Scientist: The target is adenylyl-sulfate kinase from Halobacteria: MILWLVGLSSAGKTTVGHELYKKIKRERNDVLFLDGDHLREVWGDDIGHTEKARYENGWRYCRLGKLLDDQGIHAVCCVLSLFKEHRQWNRQNLSSYFEVYLEVPMETLKRRDAKDLYARAERGEIENVVGVDIPFETPEDPDLVLENDDPPTDPDVLADRILDALPDDSPFP

The starting nanobody, numbered sequentially, is: QVQLQESGGGLVQAGGSLRLSCAASGNTDDIFTMGWYRQAPGKEREFVAAISLSGVTNYADSVKGRFTISRDNAKNTVYLQMNSLKPEDTAVYYCASPGTGYWGQGTQVTVSS

Modelled complex:
């Protein structure tokens, strides 16, 4: 199964995804945890964060997910996932795909703003920030929407909600 | 190469309206999002509005409800409708595609009190 955790910067997707991965890893060894930093290390090139680069990187995630899925390896993928084309392709081409949208209001993301990302983009100091100079369209048909407004829910609780929402034929506990 | 050409700037009284246009020409295949930035004298450039290829929009808080961005993909043109203009909207307005390095030359908007 490919678990596709979608969210904007500061939504908590990596934290929740890591807890989810740990819960799965306790029961089985055939699962990977993937985020943007892992894939940048694997590719050895930084193609950047332009909209074009995000489009190309999105295909890298999709193709890696397919490779894992074809070999019976599971993954927790923490991705921004800007393009619906990538999510539609996953749903059509992966044998088992579960999409979670971690929903946080933009006002809350701006208050969290752990890397001063949104504020710097608003000031024109940086570019290519999804939710500022790159508009974000919410996923149209995720399998699960998790709200993570303030006060934030414990990532452990959110990971359990994902596990509880999985189909009955899921390979996970 | 891509060229961005702004038009529609000018002088307007407070409370008035202007419509800016930005036409993209050249090899536009890599242009996805287009947007507007502005720079007032002695200030840093700031984000104003953006519109994705599919029509999803975002606005700076200072212009929400007053400005509307739109695009005509057949013409590779983006528009900024600016209503209820205030003196603090006085700036040079730049059309850009985020992170591509493609910028227009800028168009002056001056809002008198």
């Amino acid at each position: 199964m490919i678990l596709w955790l979608v969210g904007l910067s500061s939504a908590g997707k990596t934290t929740v995804g890591h807890e989810l991965y740990k819960k799965i890893k306790r029961e089985r060894n055939d699962v990977l945890f993937l985020d943007g930093d892992h894939l940048r290390e694997v590719w050895g090139d930084d193609i950047g964060h332009t909209e074009k680069a995000r489009y190309e990187n999105g295909w890298r995630y999709c193709r890696l997910g397919k490779l894992l899925d074809d070999q019976g390896i599971h993954a927790v993928c923490c991705v921004l996932s800007l393009f619906k084309e990538h999510r539609q392709w996953n749903r059509q081409n992966l044998s088992s795909y579960f999409e979670v949208y971690l929903e946080v209001p933009m006002e809350t993301l701006k208050r969290r703003d752990a890397k001063d990302l949104y504020a710097r983009a608003e000031r024109g100091e940086i570019e290519n920030v999804v939710g500022v100079d790159i508009p974000f369209e919410t996923p149209e048909d995720p399998d699960l929407v998790l709200e993570n407004d303030d006060p934030p829910t414990d990532p452990d609780v959110l990971a359990d909600r994902i596990l509880d929402a999985l189909p009955d034929d899921s390979p996970f506990p | 190469q891509v060229q961005l050409q702004e038009s529609g700037g000018g002088l307007v009284q407070a409370g008035g309206s202007l419509r800016l246009s930005c036409a993209a020409s050249g090899n536009t295949d890599d242009i996805f999002t287009m947007g507007w930035y502005r720079q007032a004298p002695g200030k840093e450039r700031e984000f104003v509005a953006a519109i994705s290829l599919s029509g999803v929009t975002n606005y700076a808080d200072s212009v929400k409800g007053r400005f509307t961005i739109s695009r005509d993909n057949a013409k590779n043109t983006v528009y900024l409708q600016m209503n209820s203009l205030k003196p603090e909207d006085t700036a040079v307005y730049y059309c850009a595609s985020p992170g591509t390095g493609y910028w227009g030359q800028g168009t002056q908007v001056t809002v008198s009190s």

Colleague: Every structure here, and every gain or loss, is a computational estimate rather than a measurement.

Scientist: What do F32N in CDR1 and G99H in CDR3 do?

Colleague: Predicted binding is much weaker, and no reliable pose emerges. Originally, the binder's Phe32 rests against the target's Glu51 and Phe83, while its Gly99 backbone hydrogen-bonds to Glu127. Asparagine offers less nonpolar surface and histidine adds bulk, so either could be responsible.

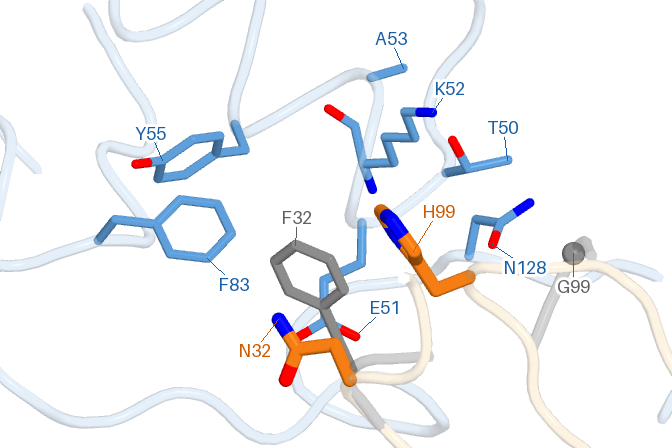
G99H and F32N overlaid on the earlier pose near the target's Glu51, Phe83 and Asn128, with old side chains gray, new ones orange and target residues blue. In every panel, a dashed line is a polar contact in that particular model; the description keeps to bonds found in a majority of the models.

Scientist: And T33R in CDR1 with S97G in CDR3?

Colleague: They underperform badly in silico, leaving the pose uncertain. The binder's Thr33 hydrogen-bonds to the target's Glu51 through backbone and side chain, and leans on Pro135; Ser97 only grazes the target's Glu127. Arginine could pair with glutamate but may be too long here.

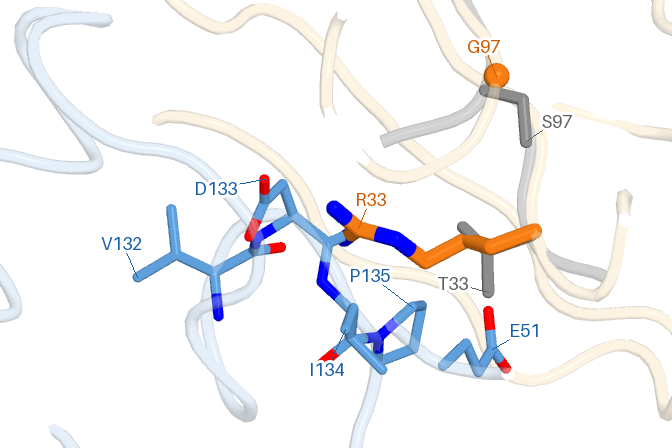
T33R and S97G overlaid on the earlier pose near Glu51, Asp133 and Pro135.

Scientist: How about T57I in CDR2 with G99V?

Colleague: Predicted affinity decreases sharply, with no dependable pose. The binder's Thr57 only brushes the target's Pro135, so the likelier problem is branched valine disturbing the backbone bond to the target's Glu127.

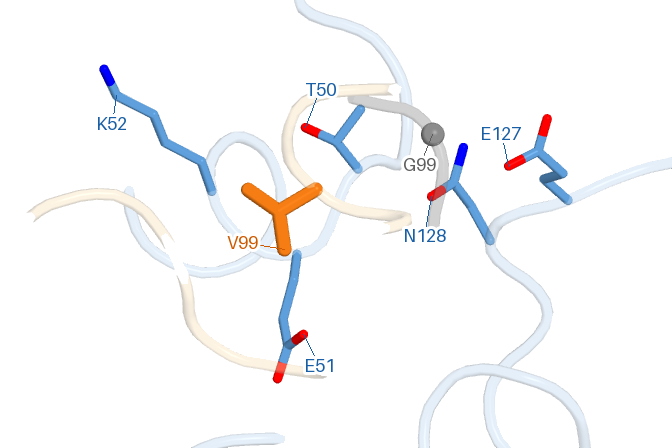
G99V overlaid on the earlier pose near Glu127 and Asn128.

Scientist: What about F32L with P98I in CDR3?

Colleague: Predicted binding is stronger, and this becomes the current lead. Leu32 keeps contact with the target's Glu51 and trades Phe83 for Lys52, while Ile98 lies against the target's Asp133, as proline did. Aliphatic side chains may fit the carbon portions of these charged residues well, though neither substitution can take sole credit. The gain comes despite the binder's Asp61 approaching the target's like-charged Glu122.

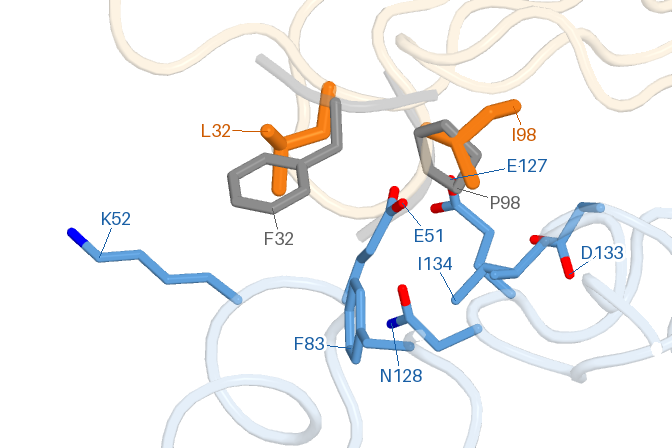
F32L and P98I beside Glu51, Lys52, Phe83 and Asp133.

Scientist: From there, what do L32E and G99S give?

Colleague: The pair is predicted to be very harmful, and the pose becomes unreliable. Glutamate puts negative charge where leucine met the target's Glu51, which might outweigh attraction to Lys52. Serine could also disturb the bond to the target's Glu127.

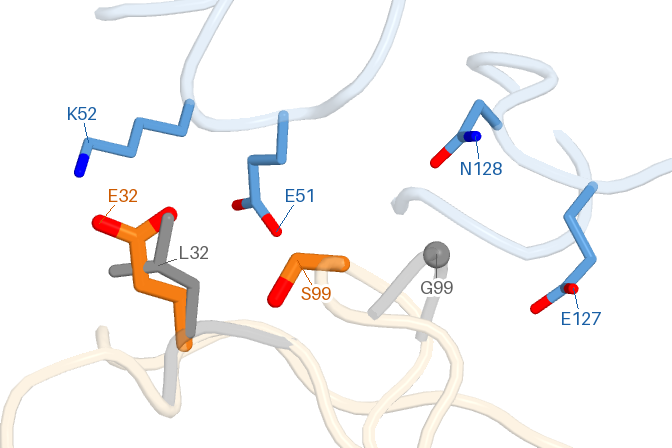
L32E and G99S overlaid on the earlier pose near Glu51, Lys52 and Glu127.

Scientist: And S52K with S54G, both in CDR2?

Colleague: Predicted affinity falls far below the current lead's, without a trustworthy pose. The binder's Ser52 and Ser54 lightly touch the target's Pro135 and Glu137, respectively. Those slight contacts explain little, although lysine might crowd the site and glycine loosen the loop.

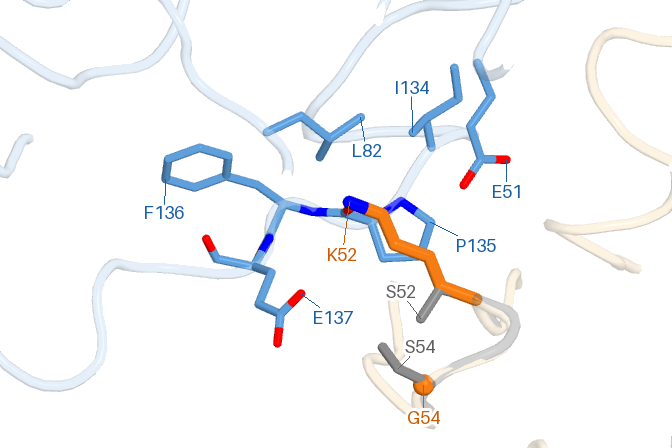
S52K and S54G overlaid on the earlier pose near Pro135 and Glu137.

Scientist: What happens with D30S and L32F in CDR1?

Colleague: The variant underperforms in silico. Phe32 regains the target's Phe83 in place of Lys52, and Ser30 loses aspartate's faint contact with that same lysine. Giving up both Lys52 contacts, and a complementary charge, may explain the drop.

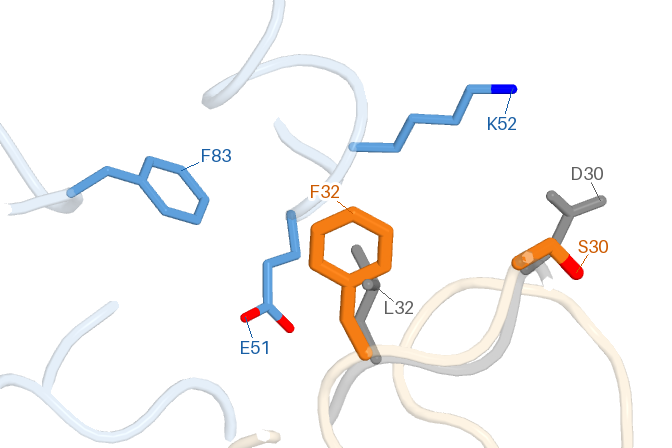
L32F and D30S beside Glu51, Lys52 and Phe83.

Scientist: And D30P with I51M in CDR2?

Colleague: Predicted binding is weaker. Pro30 makes no lasting target contact, and Met51 skims the target's Pro135 just as isoleucine did. The binder's Thr33 also stops resting on Pro135, suggesting a small shift in the loops.

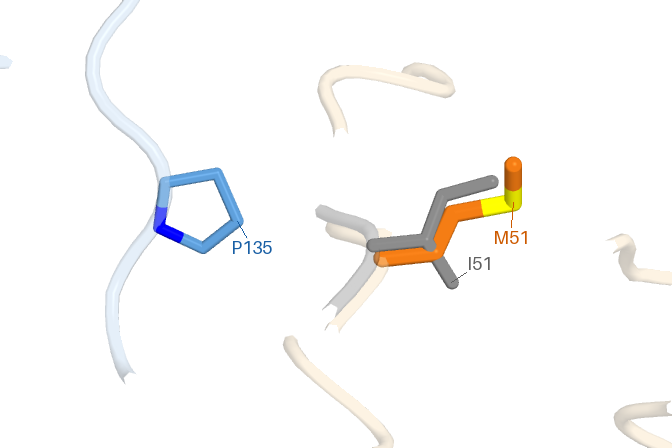
I51M beside Pro135.

Scientist: How do I98A and G99S fare together?

Colleague: Predicted affinity decreases steeply. Ala98 grazes several target residues but lacks isoleucine's packing against Asp133, and Ser99 loses the backbone bond to the target's Glu127. The binder's Asp30 and Trp103 settle against the target's Lys52 and Glu127, respectively, but apparently cannot compensate.

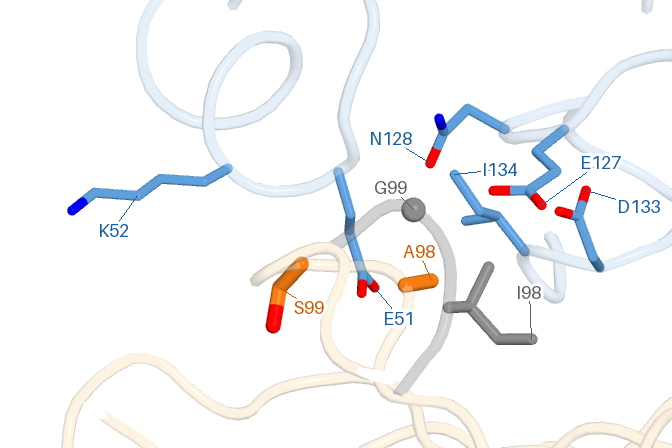
I98A and G99S beside Glu51, Glu127 and Asp133.

Scientist: What about T33L with I98T?

Colleague: They underperform severely in silico, and no convincing pose forms. Leucine lacks the hydroxyl that Thr33 offers the target's Glu51, while threonine brings less nonpolar surface than Ile98 to the target's Asp133. Either loss could matter.

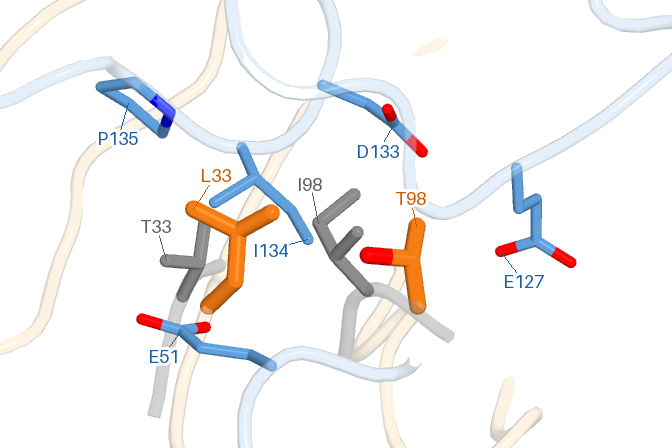
T33L and I98T overlaid on the earlier pose near Glu51, Asp133 and Pro135.

Scientist: And T33Q with T57F?

Colleague: These are predicted to be strongly harmful, with the pose unresolved. Glutamine can hydrogen-bond, but may be too long to fit between the target's Glu51 and Pro135 as threonine does. Phenylalanine also adds considerable bulk where the binder made only glancing contact.

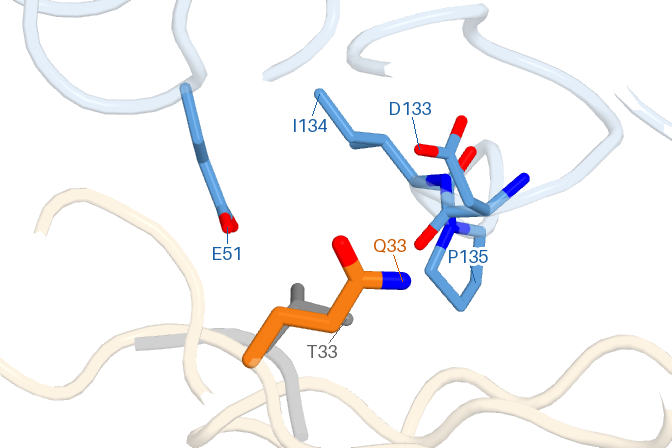
T33Q overlaid on the earlier pose near Glu51 and Pro135.

Scientist: What comes of L32Y with G99L?

Colleague: Predicted binding is far weaker, and the pose is uncertain. Tyrosine may fit the target's Glu51 and Lys52 less well than leucine. Yet phenylalanine held a pose here, which casts more suspicion on Leu99 disrupting the bond to the target's Glu127.

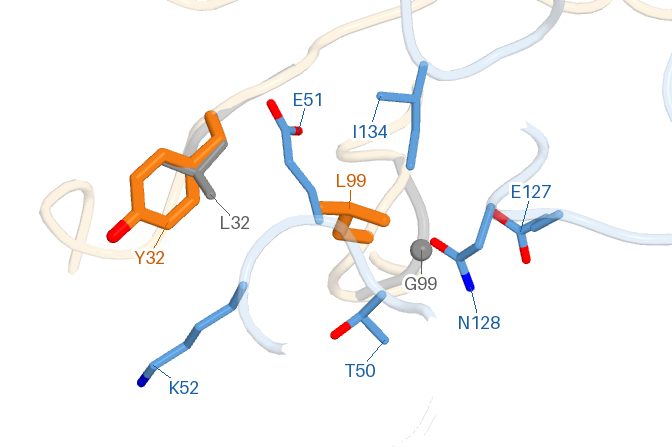
G99L and L32Y overlaid on the earlier pose near Glu51, Lys52 and Glu127.

Scientist: And L32N with N58S in CDR2?

Colleague: A large decrease in predicted affinity follows, with no reliable pose. The binder's Asn58 hydrogen-bonds to the backbone of the target's Gly131 and Val132 and rests on Pro135. Serine may be too short for that, and Asn32 gives up leucine's nonpolar surface.

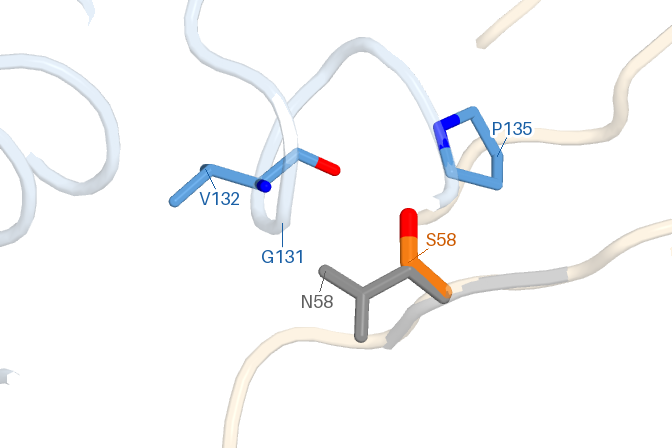
N58S overlaid on the earlier pose near Gly131, Val132 and Pro135.

Scientist: What do V56G and N58G do in CDR2?

Colleague: The variant greatly underperforms in silico. Both glycines merely brush the target's Pro135. Valine's packing on the target's Pro135 and Glu137 disappears, as do asparagine's hydrogen bonds, so these side chains together appear to anchor CDR2.

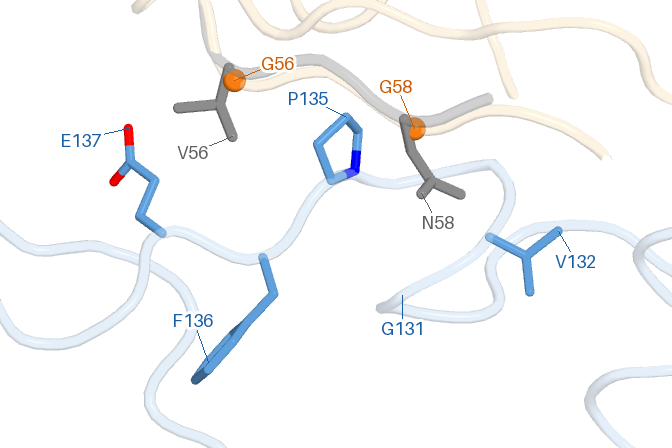
N58G and V56G beside Gly131, Val132, Pro135 and Glu137.

Scientist: And S52N with T57G?

Colleague: Predicted affinity increases, making this the current lead. Where serine only grazed the target's Pro135, Asn52 packs against it and hydrogen-bonds to Glu137. Gly57 touches Pro135 lightly, as threonine did. The amide's extra reach plausibly explains the gain, though glycine may help the loop adjust.

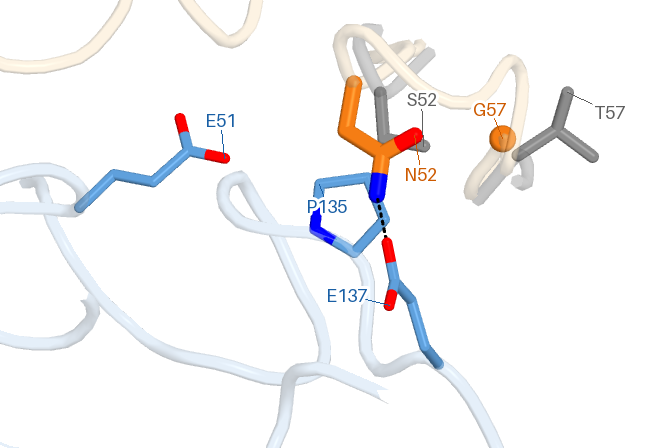
S52N and T57G beside Pro135 and Glu137.

Scientist: Which design is best overall?

Colleague: That one, carrying F32L, P98I, S52N and T57G. Its predicted binding is much stronger than the starting design's, and its modelled interface is confident: QVQLQESGGGLVQAGGSLRLSCAASGNTDDILTMGWYRQAPGKEREFVAAINLSGVGNYADSVKGRFTISRDNAKNTVYLQMNSLKPEDTAVYYCASIGTGYWGQGTQVTVSS

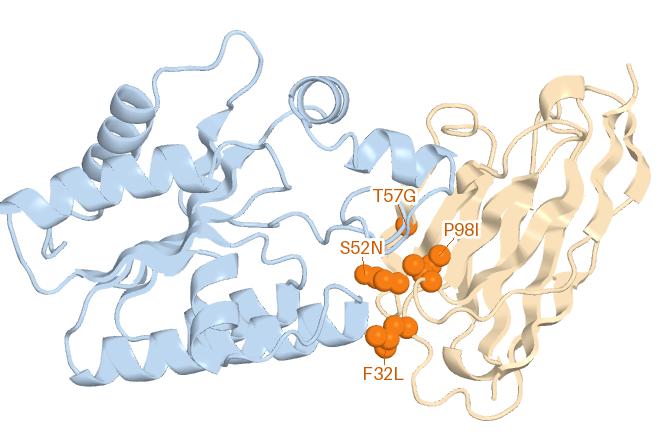
The final complex, with the target pale blue, the binder pale orange and the changed side chains as orange spheres.

Scientist: So what does this target want from a binder?

Colleague: The predictions favor close packing and short polar side chains on a largely acidic surface, though paired substitutions leave individual effects uncertain.

In CDR1, they favor Asp30 for a salt bridge to the target's Lys52, aliphatic Leu32 against Glu51 and Lys52, and compact Thr33 bonding to Glu51. In CDR2, Ala50, Asn52 and Val56 cover the target's Pro135, Asn52 and Ser54 hydrogen-bond to its Glu137, and Asn58 reaches its backbone at Gly131 and Val132. In CDR3, they favor Ile98 against the target's Asp133 and Gly99 for the backbone bond to Glu127.

The framework contributes too: Phe47 packs against the target's Glu122, Val132 and Asp133, Tyr37 and Arg45 meet its Gly124, and Asp61 pairs with its Lys110.

The predictions argue against any side chain at binder position 99, larger residues at 33, polar ones at 32, losing Asp30, and trimming 56, 58 or 98. Positive charge alone seems insufficient, since the variants carrying Arg33 or Lys52 both lose their modelled pose.